# Exploring an antibody's interface with RadC

The starting design was an antibody Fv that sat against a helix and the C-terminal tail of its target, the DNA repair protein RadC from Enterobacterales (possibly just one domain of it).

Target: MTKNEKIIVNQALDILDSHLKERSITIDNPDTIKNYLRLHLELEEREIFGVLFLDTQHKLISLEKLFMGSISSVVVHPAVVARNALILNASAVIYFHNHPSGSPDPSHADRVITKRLVSALDIFEIRSLDHLIIAKGIVTSFAEQGLI

Starting design: VH: QVQLQQSDAELVKPGASVKISCKASGYTFTGYSMHWVKQKPEQGLEWIGYINPEKGDTKYNEKFKGKATLTADKSSSTAYMQLNSLTSEDSAVYFCKMSILDYWGQGTTLTVSS VL: DIVMTQSQKFMSTSLGNRVSVTCKASQNVDKDLAWFQQKPGQSPKTLIYSADVRQSGVPDRFTGSGSGTDFTLTINNVQSEDLAEYFCQQDKSLPYTFGGGTKLEIK

Predicted starting complex, target first:
């Protein structure tokens, strides 16, 4: 990216971050959160797994990129996710990761870790609202397929 | 202790409608999609659709569009399935199922009899 | 719609034996397949999800295998409580679809 393009992207991220922190994601924010994640992850060359931590009103507390892997895989530890959620006083989460190789579909590993994370956070009464996969301009939602 | 408690068995006449309930307890009702499944002894299991209780979004198996309507009441933590224009082909056991954690309701037997 | 076929509707075996229940998809479903057990008069129960991952609380004598179109549920050391009907289900593409079921009898 050029220097001017980076400035524009950062300005867009600031705007989207402000909206996500001020408004509930369960009320009229589906494109905002998808665009926010695309801008954060679209150009990443490695698989990144992260979490959007949300308050009781489903406003964004923070975006945390918790695990980084190779081009094709990342190892996710549910204990780390749970610890961060408790430290941040999150009441709900949205999981996200990118597929640098371009497939938008949930993999076998993605489905397995999602069930494990949901089970782990449910013990603490922390809601798992969705899991979003970012691949080459496409954002795939587990919730939109009834998978969560 | 997660529990999905379905309404009692129904005996109804052809052409009528019925509303089957599924009351959730022991978890956050709005956090997970609720699926519905039809079971006939000789024809097996059929997926009807799901509802997202938070937003009320639904998706249906095309076979059940117009037959089934899925709703949810967040205040009572209850999902509902209404079946319309009943025929003998609608006689079955109907289950609700939580999407990701393996909990099923006990089933509701519907008998459509002339 | 993806058709899920369980070619054996009935199987009979003896205690302690190994049985394999098969399921074939009409098109590729990757590993997006679950196995359910339904005992007489009960609701279905998930045994295996994502083709080969055992659900919590399921005995290790139940194993799932396969990918693509051909899947197998293997029950080792069959016990009397395994008297049930077994269904596969794909969850790759809407509408999600079930196999016709395989009833396991123990003699």
């Amino acid at each position: 990216m050029t220097k001017n393009e980076k400035i524009i992207v950062n300005q867009a991220l600031d705007i989207l971050d402000s909206h996500l922190k001020e408004r509930s994601i369960t009320i009229d924010n589906p494109d905002t959160i998808k665009n926010y994640l695309r801008l954060h992850l679209e150009l990443e060359e490695r698989e990144i797994f992260g979490v959007l931590f949300l308050d009781t009103q489903h406003k964004l507390i923070s975006l945390e990129k918790l695990f980084m892997g190779s081009i094709s895989s990342v190892v996710v530890h549910p204990a780390v996710v749970a610890r961060n959620a408790l430290i941040l006083n999150a009441s709900a989460v949205i999981y996200f990761h990118n597929h640098p190789s371009g497939s938008p579909d949930p993999s076998h590993a993605d489905r397995v870790i999602t069930k494990r994370l949901v089970s782990a956070l449910d013990i603490f009464e922390i809601r798992s609202l969705d899991h979003l996969i970012i691949a080459k301009g496409i954002v795939t939602s587990f919730a939109e397929q009834g998978l969560i | 202790q997660v529990q999905l408690q379905q309404s009692d068995a129904e005996l109804v006449k052809p052409g009528a409608s019925v509303k089957i309930s599924c009351k959730a307890s022991g978890y956050t009702f709005t956090g997970y999609s609720m699926h519905w499944v039809k079971q006939k002894p000789e024809q097996g299991l059929e997926w009807i659709g799901y509802i997202n209780p938070e937003k009320g979004d639904t998706k249906y198996n095309e076979k059940f569009k117009g037959k089934a309507t899925l709703t949810a009441d967040k205040s009572s933590s209850t999902a509902y399935m209404q079946l319309n224009s009943l025929t003998s082909e609608d006689s079955a056991v109907y289950f609700c199922k939580m999407s990701i954690l393996d909990y099923w309701g006990q089933g509701t037997t519907l008998t459509v009899s002339s | 719609d993806i058709v899920m076929t369980q070619s054996q509707k009935f199987m009979s075996t003896s205690l302690g034996n190994r049985v394999s229940v098969t399921c074939k998809a009409s098109q590729n479903v990757d590993k997006d397949l679950a196995w359910f057990q339904q005992k007489p008069g009960q609701s279905p129960k998930t045994l295996i999800y994502s083709a080969d991952v055992r659900q919590s609380g399921v005995p290790d004598r139940f194993t799932g295998s396969g990918s693509g179109t051909d899947f197998t549920l293997t029950i080792n050391n069959v016990q009397s409580e395994d008297l049930a009907e077994y269904f596969c289900q794909q969850d790759k593409s809407l509408p999600y679809t079930f196999g016709g079921g395989t009833k396991l009898e123990i003699k």

All structures and binding effects described here were predicted, not measured. Numbering is sequential along each chain. H: and L: mark the antibody's heavy and light chains, and residues without a prefix belong to the target.

On the helix, L:Asp32 and L:Asp91 formed salt bridges with Arg111, while H:Ile100 lay against Thr114, Lys115 and Val118 and also reached the terminal Ile148. H:Ser33, H:His35, H:Tyr50, H:Lys59, H:Ser99 and L:Tyr96 hydrogen-bonded to the tail's backbone between Glu144 and Ile148. Each mutant was compared with the template, the best design so far.

## 1. H:p.Tyr50Phe

H:Tyr50, in CDR-H2, rested on Gln145 and Gly146 and hydrogen-bonded to the backbone of Glu144 and Gly146. Predicted binding improved after the mutation, and this mutant became the template. Phenylalanine gave up the hydrogen bonds but kept the packing. The hydroxyl's bonds may not have repaid the cost of removing it from water.

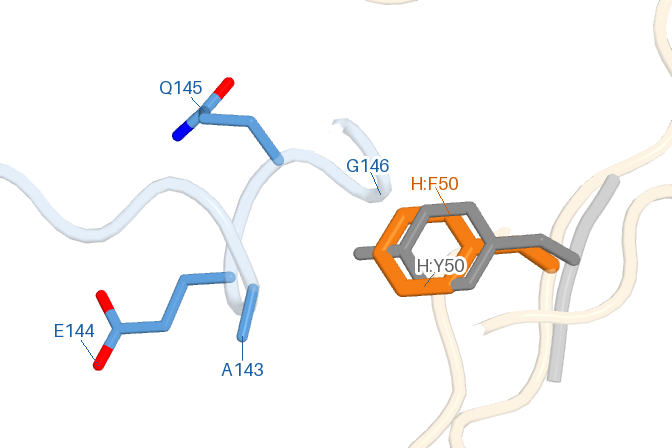
H:p.Tyr50Phe beside Ala143 to Gly146, with the old side chain gray, the new one orange and target residues blue. Here and below, any dashes link polar atoms that lie close in one sampled model; a bond that most other predictions lack is treated as absent in the text.

## 2. L:p.Lys92Arg

L:Lys92, in CDR-L3, formed a salt bridge with Asp105. In the model, the mutation was a probable wash, so the template stayed. Arginine made the same bridge, suggesting that either positive side chain could serve.

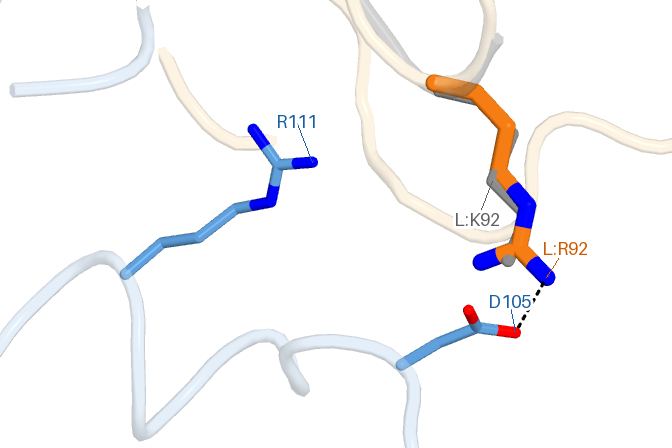
L:p.Lys92Arg with Asp105 and Arg111.

## 3. H:p.Ser33Trp

H:Ser33, in CDR-H1, hydrogen-bonded to the backbone of Ile148 through both its main chain and its side chain. Tryptophan made predicted binding far weaker and was dropped. The mutant could not be placed reliably on the target, but a bulky indole plausibly had no room where the two backbones met.

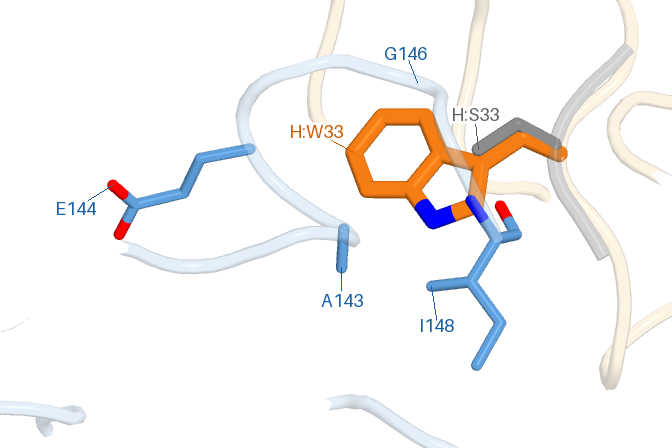
H:p.Ser33Trp laid onto the template's pose, with Ala143, Glu144, Gly146 and Ile148.

## 4. H:p.Phe50Asn/L:p.Tyr96Gln

H:Phe50 covered Gln145 and Gly146, and L:Tyr96 in CDR-L3 hydrogen-bonded to the Gln145 backbone. With both mutations, computed affinity fell sharply, and neither was kept. No dependable bound arrangement emerged. Trading two rings for smaller amides may have left the tail unsupported, though their separate effects were unknown.

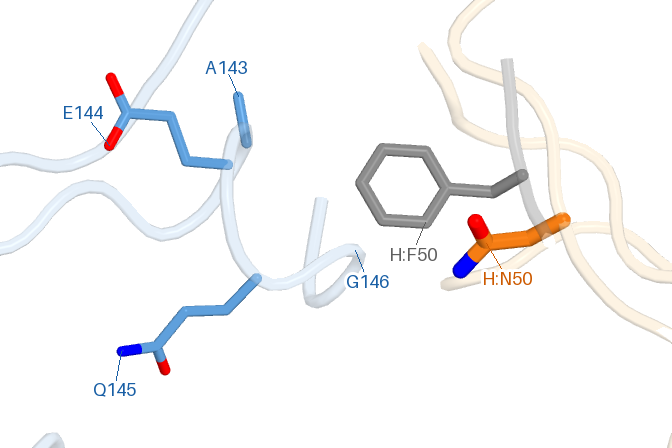
H:p.Phe50Asn beside Ala143 to Gly146.

## 5. H:p.Phe50His/L:p.Asp32Glu

H:Phe50 lay on Gln145 and Gly146, while L:Asp32 in CDR-L1 packed against Arg111 and formed a salt bridge with it. The predicted outcome for target engagement was a large loss, and the template stood.

Both replacements kept those contacts, and L:Ser50 gained packing against His108, so the contacts did not explain the result. The more polar ring, the longer acid or both could have been responsible.

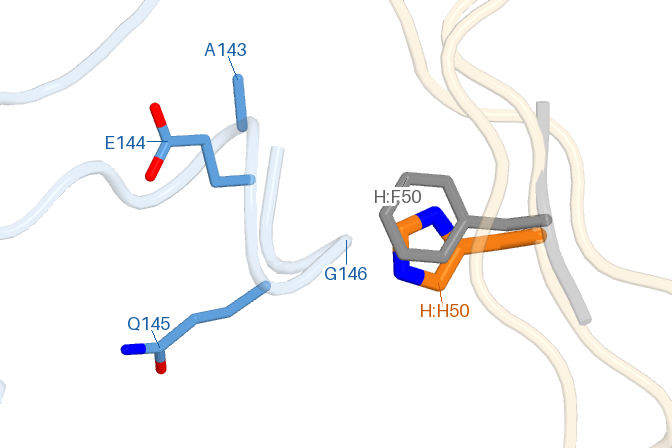
H:p.Phe50His with Ala143 to Gly146.

## 6. H:p.Phe50Leu

This mutation changed only H:Phe50, the ring over Gln145 and Gly146. Modelled binding was reduced afterward, so phenylalanine stayed. Leucine only grazed those two residues. In addition, H:Glu54 lost its packing against Thr26, and H:Lys59 its hydrogen bond to Glu144. A branched side chain apparently could not reproduce the ring's flat surface, perhaps unsettling CDR-H2.

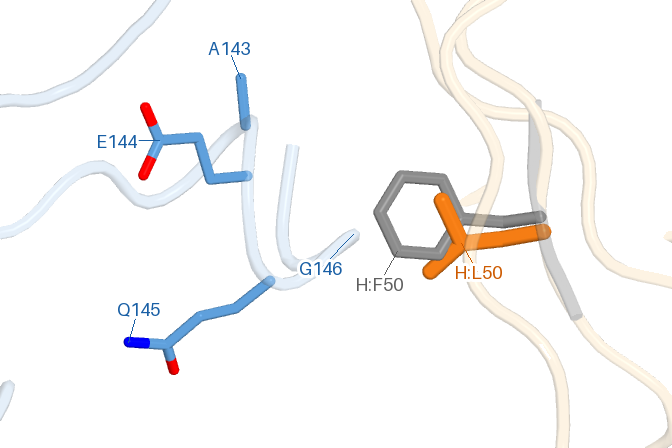
H:p.Phe50Leu alongside Ala143 to Gly146.

## 7. H:p.Thr28Tyr/H:p.Phe50Met

H:Thr28 in CDR-H1 leaned on Arg127, and H:Phe50 on Gln145 and Gly146. The prediction for this pair was a severe impairment, and it was set aside. The complex was too uncertain to read contacts from. Added bulk near Arg127 and the loss of the ring at the tail were both possible causes.

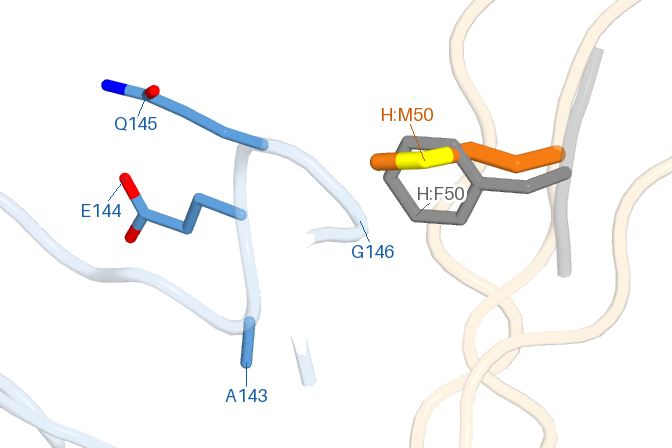
H:p.Phe50Met near Ala143 to Gly146.

## 8. H:p.Lys59Thr

H:Lys59, in CDR-H2, hydrogen-bonded to the Glu144 backbone. The mutation made predicted binding little different and was not carried forward. The shorter threonine lost the bond and scarcely reached Glu144, suggesting that this bond contributed little.

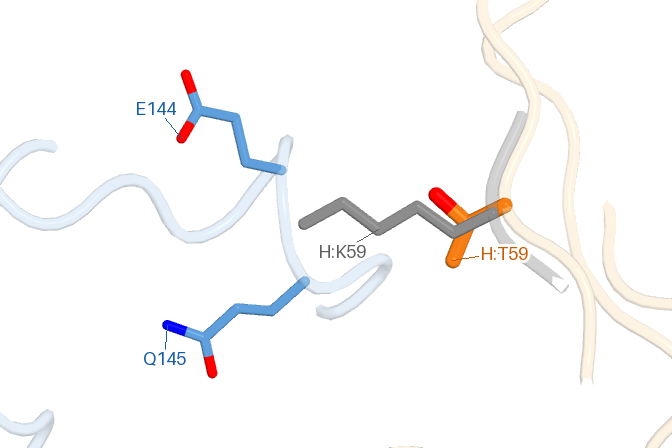
H:p.Lys59Thr with Glu144 and Gln145.

## 9. L:p.Asp91Lys

L:Asp91, in CDR-L3, held Arg111 through a salt bridge and a hydrogen bond from its own backbone, and also touched Leu147. With lysine there, expected affinity fell steeply, so aspartate stayed. The model gave no trustworthy placement for this mutant. Reversing the charge probably turned attraction to Arg111 into repulsion.

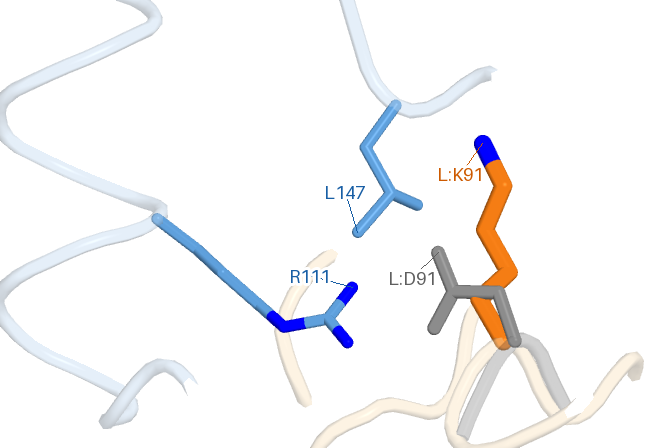
L:p.Asp91Lys laid onto the template's pose, with Arg111 and Leu147.

## 10. H:p.Phe50Met

H:Phe50, packed against Gln145 and Gly146, again became methionine, this time with no second mutation. The computed outcome was a large loss of engagement, leaving the template in place.

Methionine still touched both residues, so the contacts alone offered no explanation. A flexible chain may have supported the tail less well than a rigid ring. This mutation could have been enough to account for mutant 7, leaving the effect of H:p.Thr28Tyr unresolved.

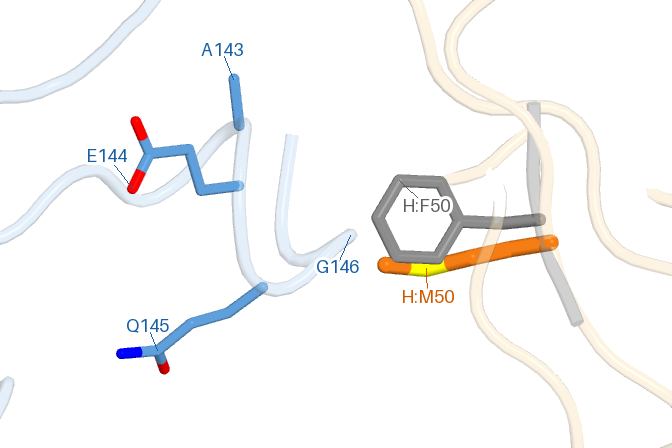
H:p.Phe50Met beside Ala143 to Gly146.

## 11. H:p.Phe50Tyr/L:p.Leu94Gly

H:Phe50 sat on Gln145 and Gly146, while L:Leu94 in CDR-L3 just brushed Gln145. Predicted binding after the two mutations was greatly reduced, and both were discarded.

Tyrosine kept the packing and regained its hydrogen bonds to the Glu144 and Gly146 backbone, whereas glycine made no lasting contact. Mutant 1 implied a cost for restoring tyrosine. The larger drop here hinted that glycine added to it, perhaps by loosening CDR-L3.

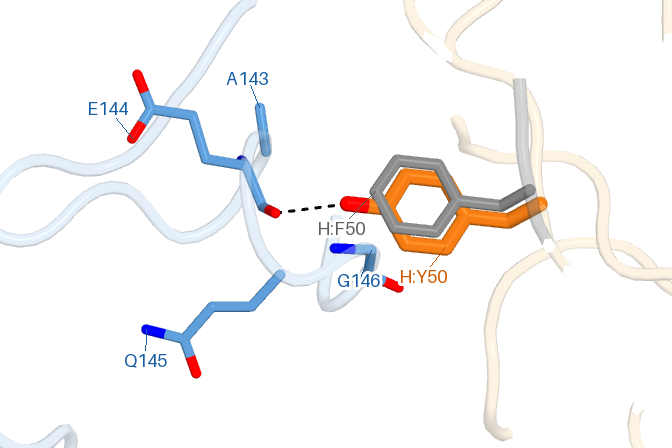
H:p.Phe50Tyr with Ala143 to Gly146.

## 12. L:p.Ser50Asn

L:Ser50, in CDR-L2, hydrogen-bonded to His108 through its own backbone. The mutation was predicted to be roughly a wash and was not adopted. Asparagine kept that bond and added packing against His108, Arg111 and Val112. The cost of partly burying a polar amide may have offset the extra contact.

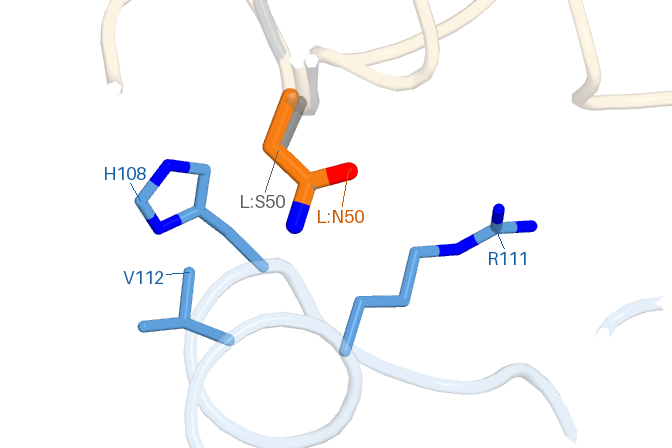
L:p.Ser50Asn with His108, Arg111 and Val112.

## 13. H:p.Gly31Ser/L:p.Lys31Gln

H:Gly31 in CDR-H1 made only glancing contact with Arg127 and Ser128, and L:Lys31 in CDR-L1 rested on His108. Together the mutations made predicted binding stronger, and this mutant became the template.

Serine now packed against Arg127, and glutamine stayed against His108. Serine may have filled a gap or steadied its loop, while glutamine removed a positive charge from the neighborhood of Arg111. Neither was tested alone, so the gain could only be assigned to the pair.

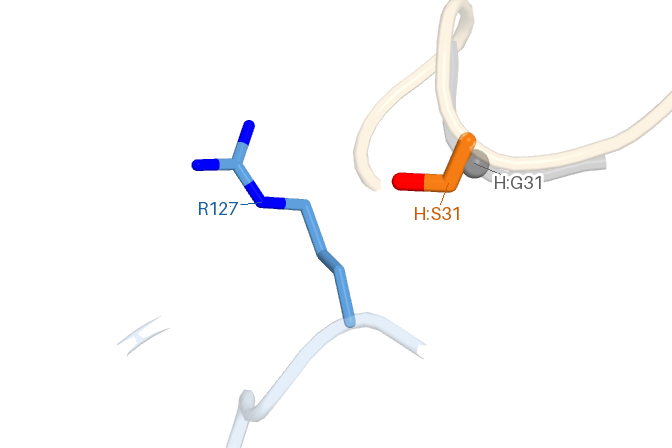
H:p.Gly31Ser beside Arg127.

## 14. L:p.Lys92Arg

In the new template, L:Lys92 still formed its salt bridge with Asp105. With arginine, modelled affinity stayed about where it was, and lysine was retained. Arginine kept the bridge and also packed against Asp105. As in mutant 2, the choice of positive side chain seemed to matter little.

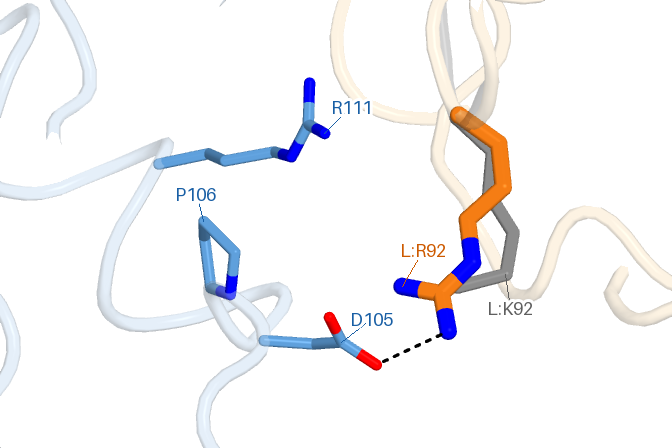
L:p.Lys92Arg with Asp105, Pro106 and Arg111.

## 15. H:p.Ser33Ala

H:Ser33 still held the Ile148 backbone through its main chain and its hydroxyl. The predicted outcome was essentially no change, and serine stayed.

Alanine preserved only the main-chain bond. Elsewhere, H:Asn52 gained a hydrogen bond to the Ala143 backbone, and L:Asp91 gained packing against Leu147, which may have compensated. Read alongside the tryptophan mutant, this suggested that small size mattered more here than the hydroxyl.

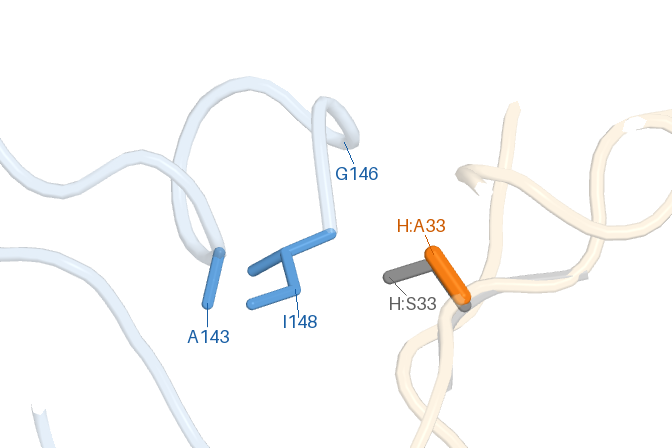
H:p.Ser33Ala with Ala143, Gly146 and Ile148.

## The final design and what RadC wants

The best design overall was mutant 13: VH: QVQLQQSDAELVKPGASVKISCKASGYTFTSYSMHWVKQKPEQGLEWIGFINPEKGDTKYNEKFKGKATLTADKSSSTAYMQLNSLTSEDSAVYFCKMSILDYWGQGTTLTVSS VL: DIVMTQSQKFMSTSLGNRVSVTCKASQNVDQDLAWFQQKPGQSPKTLIYSADVRQSGVPDRFTGSGSGTDFTLTINNVQSEDLAEYFCQQDKSLPYTFGGGTKLEIK

It carried H:p.Gly31Ser/H:p.Tyr50Phe/L:p.Lys31Gln and was predicted to bind far better than the starting design, with moderate confidence in the modelled interface.

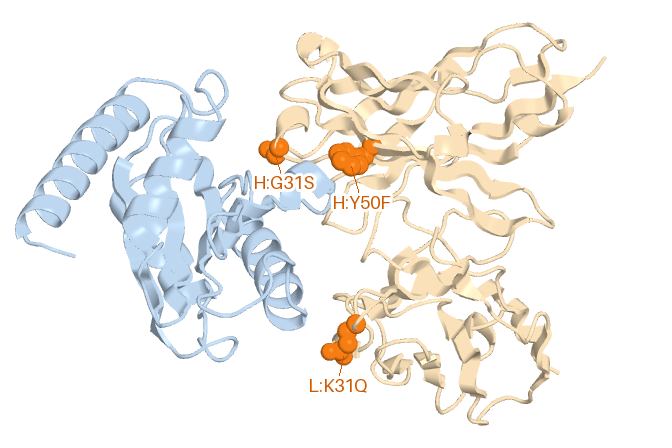
The final complex, with the target pale blue, the binder pale orange and the side chains that differ from the start as orange spheres.

At the target's tail, the predictions favored a flat, nonpolar ring, H:Phe50, over Gln145 and Gly146. Beside Ile148 they favored a small residue, either H:Ser33 or alanine. On the helix, they favored keeping the negative charge of L:Asp91 against Arg111, which L:Asp32 also engaged. H:Tyr32, H:Ile100 and H:Leu101 supplied hydrophobic packing around Val118, though no mutant tested them.

Elsewhere, the predictions favored the neutral, polar pair of H:Ser31 and L:Gln31, and were indifferent to the replacements tried for H:Lys59, L:Ser50 and L:Lys92. They argued against leucine or methionine in place of H:Phe50, a bulky residue in place of H:Ser33, and a positive charge in place of L:Asp91. Overall, they appeared to favor a match in shape and charge over simply adding hydrogen bonds or contacts.